Biochemist: The target is NikE, the ATP-binding protein of a bacterial nickel importer: MYLLELKGIFKSYRRGGLFGTRERISVLKDIHLGLEEGACVGLLGRSGCGKSTLGRIALNLEPPDAGQVFYQGRRLETLNREAYREYRRNAQVVFQNSQGATNPRLTAGEIIAEPILNFENPEKKALRRRVDELLERVGLASADAEKSPRQFSGGELQRICIARAIALSPRLIVLDEAVSSLDMLIQARIIDLLLELQRELKMTYLFISHDIRVLLKVSDRLVVMHDGRLVEQSLDMEAVDGFTHPMFTRLLEAILPPTPARVN

The starting binder is a nanobody: QVQLVESGGGVVQPGRSLRLSCAASGFLEDAFLMGWYRQAPGKQRELVASIKLSKGYTNYADSVKGRFTISRDNSKNTMYLQMNSLKPEDTAVYYCATNIYVDYEIRIYWGQGTQVTVSS

The predicted pose of the binder on its target:
């Protein structure tokens, strides 16, 4: 049973400035994708293939031009106000650019508290306890609650963004290139954190990346996007060796590994 | 250089047990899957069991479910296949394998195999 299902999704945009050009750019073309409850589905593709647009549609941040999105078997467009609010509570995102995803005028504690305050009205001491627990859960100290985004490394700030994303105990997190800007050592640590949190909180992930090495580690199954289409989907990771689409092969070759082997 | 060395094969009577081991060495940083395959004479190599390295999830062929158990010791880079209630149909050469992203491709590295023979 799918937590979230996309059926027949199309999306296009006008290219250009305020008035735009008359040219429409098709970004998503007949997308069919299901996210199994408790799974991590890896979405692989090059920059510009439609990955982030698919993530935004899955989060209901943008409507599709055609097709439907189902949450727990119910179409998102038919949800009443209360059910829609509950969807917003349960579907969260972590973006690649942690600096751009945080308000620099807020402390880490305020950033983490933001979704809690939007959806609940907790007493001040209870809110502080939850923030401290979330900081500890992502491997930071409670004293870090007082720091601004500029006082953190990129990896630490991404941990703050992850704490914010899990603050409401969501059922779905879209991870949109969430580790791509981090060096390899920090990337590995954030991946370990995300996998641990998924297991402990029983969350569903849509893990979007252009890096096959990341997706091979985190995914329960792999989906490959090219030119707005899903060109490969596996049932599990054992089936990935069977992918034959030429673009998958090119994606493997085009992604820079951290240390290519050289024969001398 | 990735190297896989199987051990624990042999000749046993039906209904008995064997435990296969696979010691892995070399550059394994981007390995994501390990598994056991078998090939009986005149037949194609088939997957028996696999384990996803980052999550520990296992998968089994229908013919061995409930009888075989794959497990792993991360500290030793060693994978095991516990084979219980062995049948003559389990007679085959058993191969350890690992799937690794290396040199811009996904490669499968194989051991040399270990013979398992189940006969009365």

Where do they meet?

Structural biologist: On a largely helical surface of NikE. The binder's CDR3 lies against target I212, R213, L216 and L252 and reaches D241, while CDR2 meets target K217, D220 and E238. Numbering is sequential along each chain, with no antibody scheme. All structures here are computed, and every verdict on binding is a prediction from a modeled interface, not a measurement.

Biochemist: The starting design is our incumbent, the best so far. What happens with Y57P in CDR2 plus Y104F and I108Y in CDR3?

Structural biologist: Predicted binding is far weaker. In the incumbent, binder Y57 rests against target D220, Y104 against E253 and P257, and I108 against D241. The variant cannot be placed reliably. Proline may distort CDR2, but no single edit can be blamed.

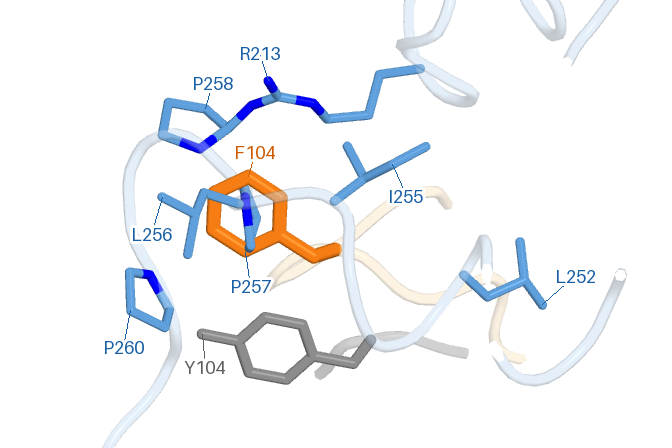
Y104F overlaid on the earlier pose, with the old side chain gray, the new one orange, and target residues, including L252 and P257, blue. Throughout, dashed lines are the polar contacts of just the one model drawn; only those that persist from model to model count as bonds in the text.

Biochemist: What about Y101W, in CDR3?

Structural biologist: It is strongly disfavored by the calculation. The tyrosine nestles among target I212, R213, L216 and L252 and hydrogen-bonds to the L252 backbone. Tryptophan yields no trustworthy pose, plausibly because it is bulkier and lacks the hydroxyl.

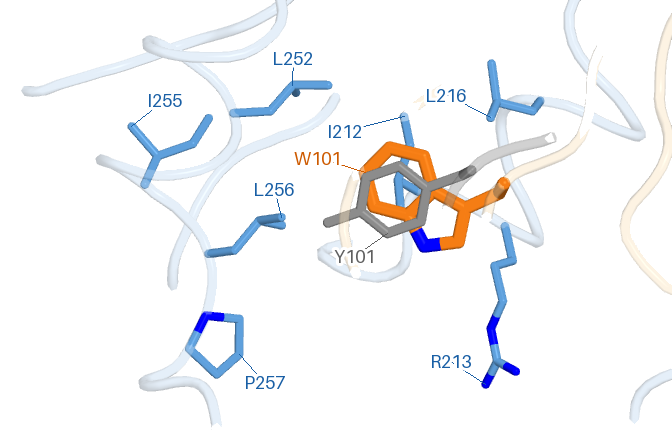
Y101W among target I212, R213, L216 and L252.

Biochemist: How does D30G fare in CDR1?

Structural biologist: Predicted binding is about the same, so the incumbent stays. Neither residue keeps a lasting contact with NikE, which suggests the carboxylate is dispensable.

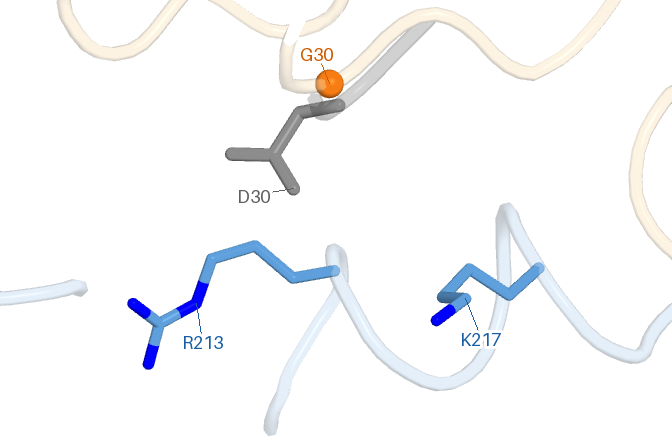
D30G with target R213 and K217.

Biochemist: And D30I?

Structural biologist: That variant is far less likely to bind, by the model. Its placement is uncertain, and lost contacts cannot explain that, since the aspartate has no steady ones. Perhaps a beta-branched side chain disturbs the loop's shape.

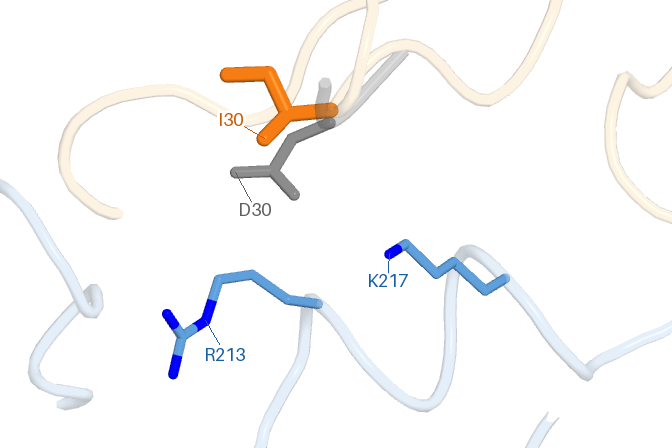
D30I overlaid on the earlier pose, with target R213 and K217.

Biochemist: What does D30P do?

Structural biologist: The calculation heavily disfavors it, and no dependable pose emerges. Proline and isoleucine both restrict the backbone more than aspartate or glycine, so this position may need conformational freedom.

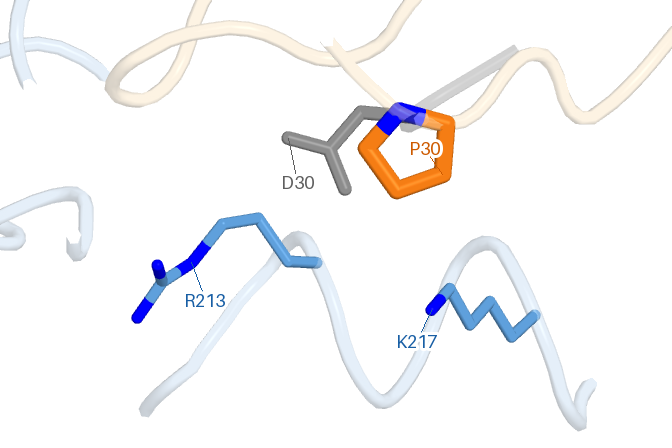
D30P overlaid on the earlier pose, with target R213 and K217.

Biochemist: The next step is E105D, in CDR3. How does it compare?

Structural biologist: Predicted binding is much weaker. The glutamate only grazes target L252, yet shortening it by one methylene leaves no convincing pose. The contacts do not account for so large an effect.

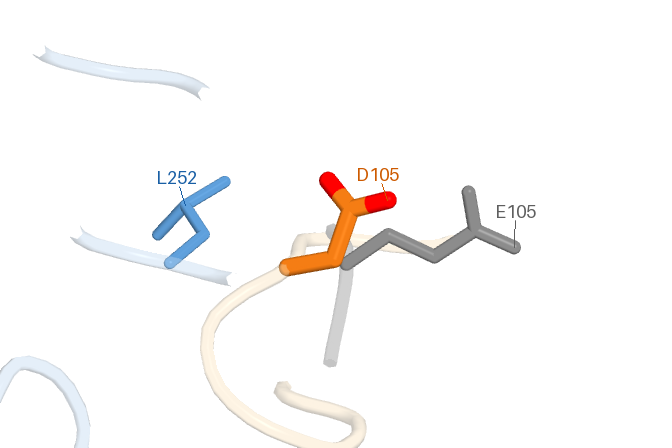
E105D overlaid on the earlier pose, beside target L252.

Biochemist: And E105P?

Structural biologist: By the model, it is much less likely to bind. Again the binder has no reliable placement. With so little contact to lose, I infer that proline, and perhaps aspartate, changes how the loop presents the neighboring binder residues Y104 and I106.

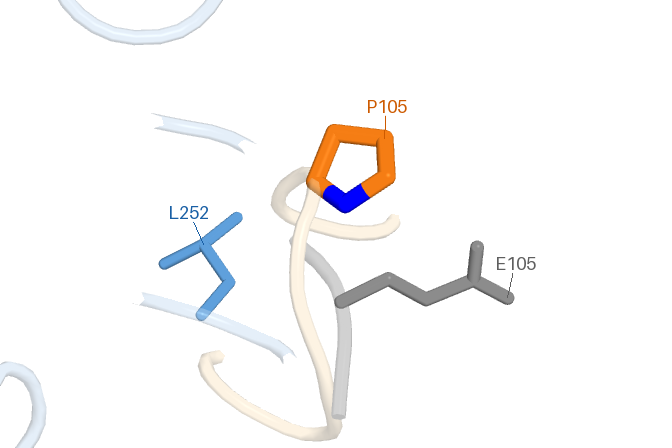
E105P overlaid on the earlier pose, beside target L252.

Biochemist: What about S50I, in CDR2?

Structural biologist: It is sharply disfavored by the calculation. The serine sits against target E238 and hydrogen-bonds to it, whereas the variant's pose is unresolved. Isoleucine would put nonpolar bulk beside a carboxylate and remove the donor, a likely reason.

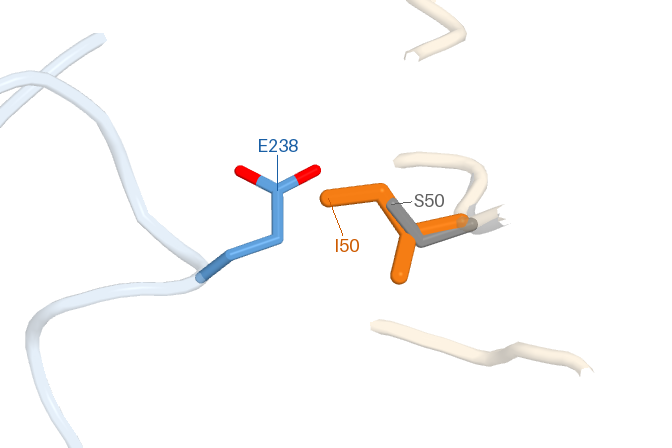
S50I overlaid on the earlier pose, beside target E238.

Biochemist: Back in CDR1, how does D30A do?

Structural biologist: Predicted binding is essentially unchanged, and the starting design remains the incumbent. Alanine, like aspartate, makes no persistent contact. That fits a position that accepts small residues unless they constrain the backbone.

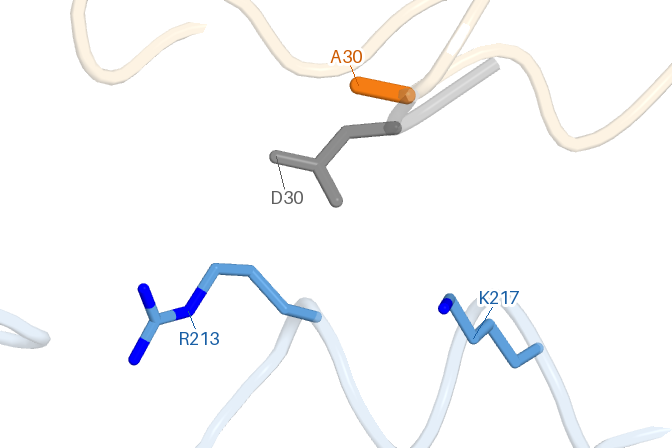
D30A with target R213 and K217.

Biochemist: What happens with N99K, in CDR3?

Structural biologist: Predicted binding is far stronger, and this becomes the incumbent. Asparagine hydrogen-bonds to target D241. Lysine lies against that residue, forms a salt bridge with it and hydrogen-bonds to the backbone of target E238. Its reach and positive charge appear to suit this acidic patch. Elsewhere, binder K52 gains a hydrogen bond to the target L216 backbone, binder N59 gains one to E238, and binder I106 meets target F248.

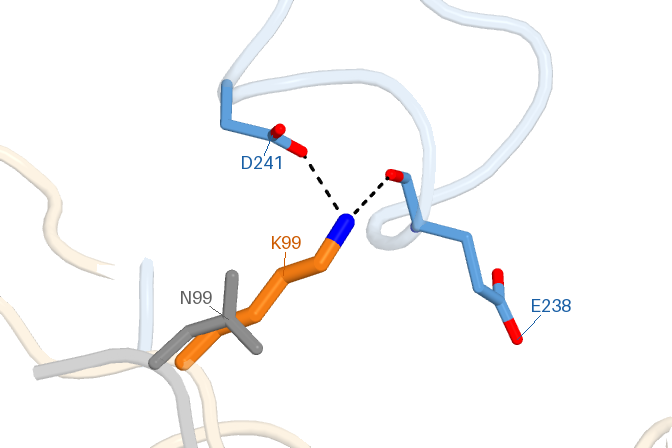
N99K beside target E238 and D241.

Biochemist: With N99K carried forward, what does K52H do in CDR2?

Structural biologist: The calculation favors it, so it joins the incumbent. Lysine hydrogen-bonds to the backbones of target L216 and K217 and touches M237. Histidine keeps the L216 bond and lies against both K217 and M237, so a compact ring may fit better here.

Binder L33 also gains contact with target M237, and binder K55 shifts its packing from target D220 to V218. The improvement comes despite losing hydrogen bonds from binder S54 to the K217 backbone and from binder N59 to E238.

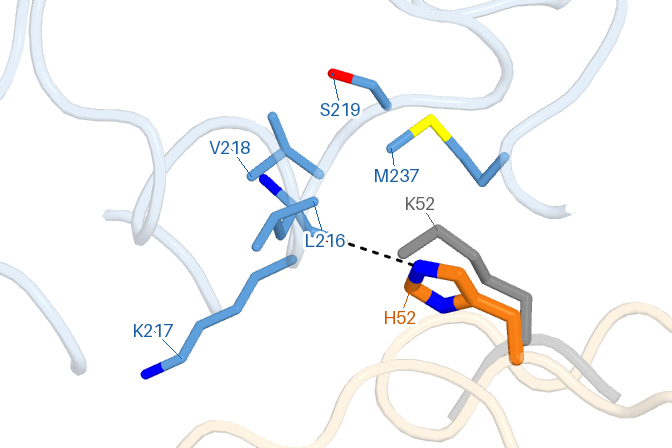
K52H among target L216, K217 and M237.

Biochemist: And S54T, in the same loop?

Structural biologist: It is about as likely to bind, by the model, and is not kept. Both residues rest against target K217. Binder Y57 gains a hydrogen bond to the target S219 backbone, while binder H52 and Y104 lose touch with target M237 and P257, respectively. The extra methyl seems to add little overall.

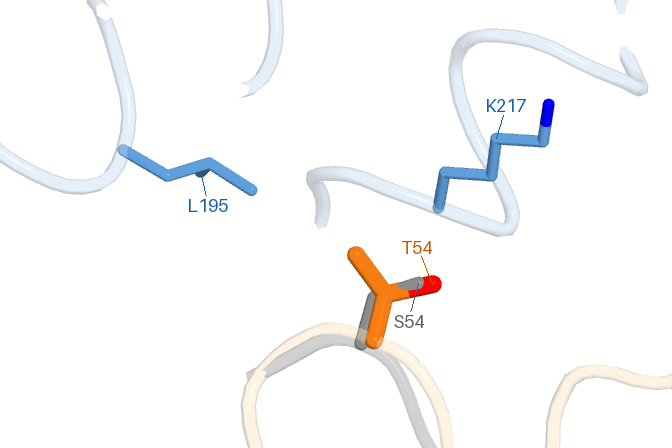
S54T with target L195 and K217.

Biochemist: How does H52R compare?

Structural biologist: Predicted binding is weaker, so histidine stays. Arginine gives up the contacts with target L216 and K217 for a hydrogen bond to the S219 backbone and a salt bridge with D220, still touching M237. Other contacts shift both ways: binder F32 reaches target V240 and binder S54 regains its backbone bond, but binder K55 leaves target V218, and binder D30 loses a contact it has with target R213 in this incumbent. Since histidine outranks both lysine and arginine, fit probably matters more here than charge.

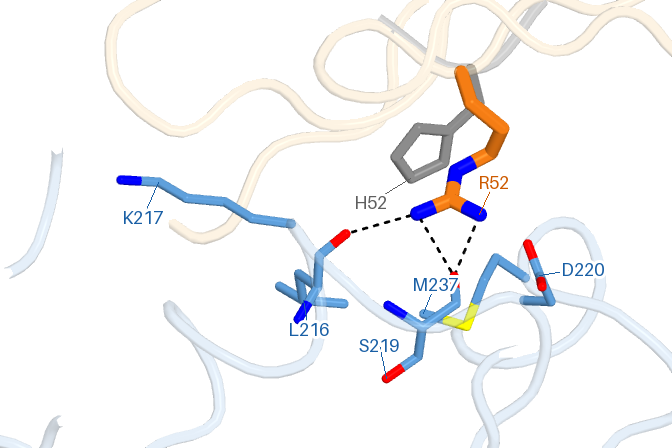
H52R among target L216, K217, S219, D220 and M237.

Biochemist: What about a step combining S54L and Y57K in CDR2 with E105R in CDR3?

Structural biologist: It is favored by the calculation, and all three edits are kept. Leucine retains serine's contact with target K217 and extends to L195, a natural hydrophobic partner. Lysine replaces tyrosine's packing against target D220 with a salt bridge. Arginine, like glutamate, only brushes target L252. Meanwhile, binder I106 gains contact with target L216, and binder D30 and H52 lose theirs with target R213 and M237, respectively. The CDR2 contacts offer a plausible explanation, but no variant isolates any of these edits.

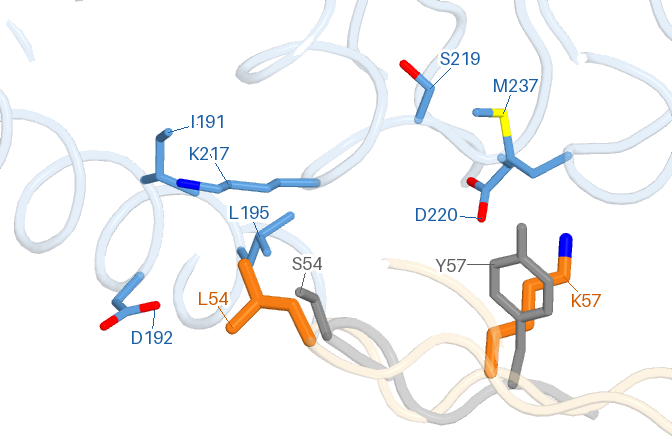
S54L and Y57K with target L195, K217 and D220.

Biochemist: Which design is best overall?

Structural biologist: The one carrying K52H, S54L, Y57K, N99K and E105R: QVQLVESGGGVVQPGRSLRLSCAASGFLEDAFLMGWYRQAPGKQRELVASIHLLKGKTNYADSVKGRFTISRDNSKNTMYLQMNSLKPEDTAVYYCATKIYVDYRIRIYWGQGTQVTVSS

Its predicted binding is far stronger than the starting design's, and its interface is modeled with confidence.

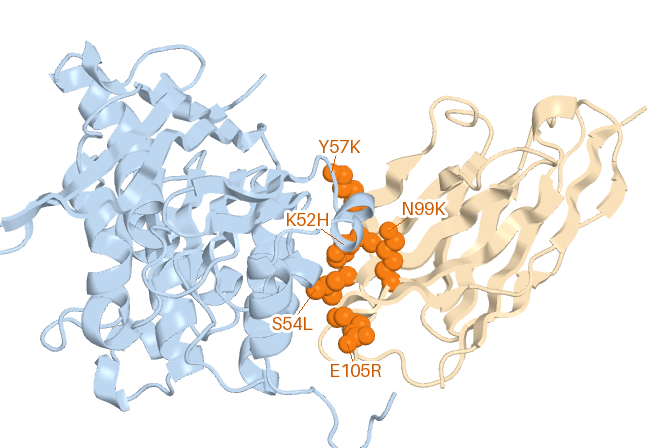
The whole final complex, with the target pale blue, the binder pale orange, and side chains that differ from the start as orange spheres.

Biochemist: So what does this target want from a binder?

Structural biologist: The predictions favor well-placed positive charges facing its acidic residues. The clearest case is binder K99 at target D241, while binder K55 and K57 pair with target D220. Target E238 is met by small polar partners, binder S50 and N59. At binder position 52, a compact ring that can hydrogen-bond to the target backbone is preferred to a long cation.

Nonpolar contact complements those charges. Binder Y101 sits among target I212, R213 and L252, binder F32 and I106 cover target L216, and binder L54 reaches target L195. The support for binder L54 and K57 comes only from a combined step.

In the binder, the predictions argue against tryptophan at 101, isoleucine at 50, isoleucine or proline at 30, and aspartate or proline at 105. Those last two positions hardly touch NikE, so they probably need residues that preserve the shape of their loops.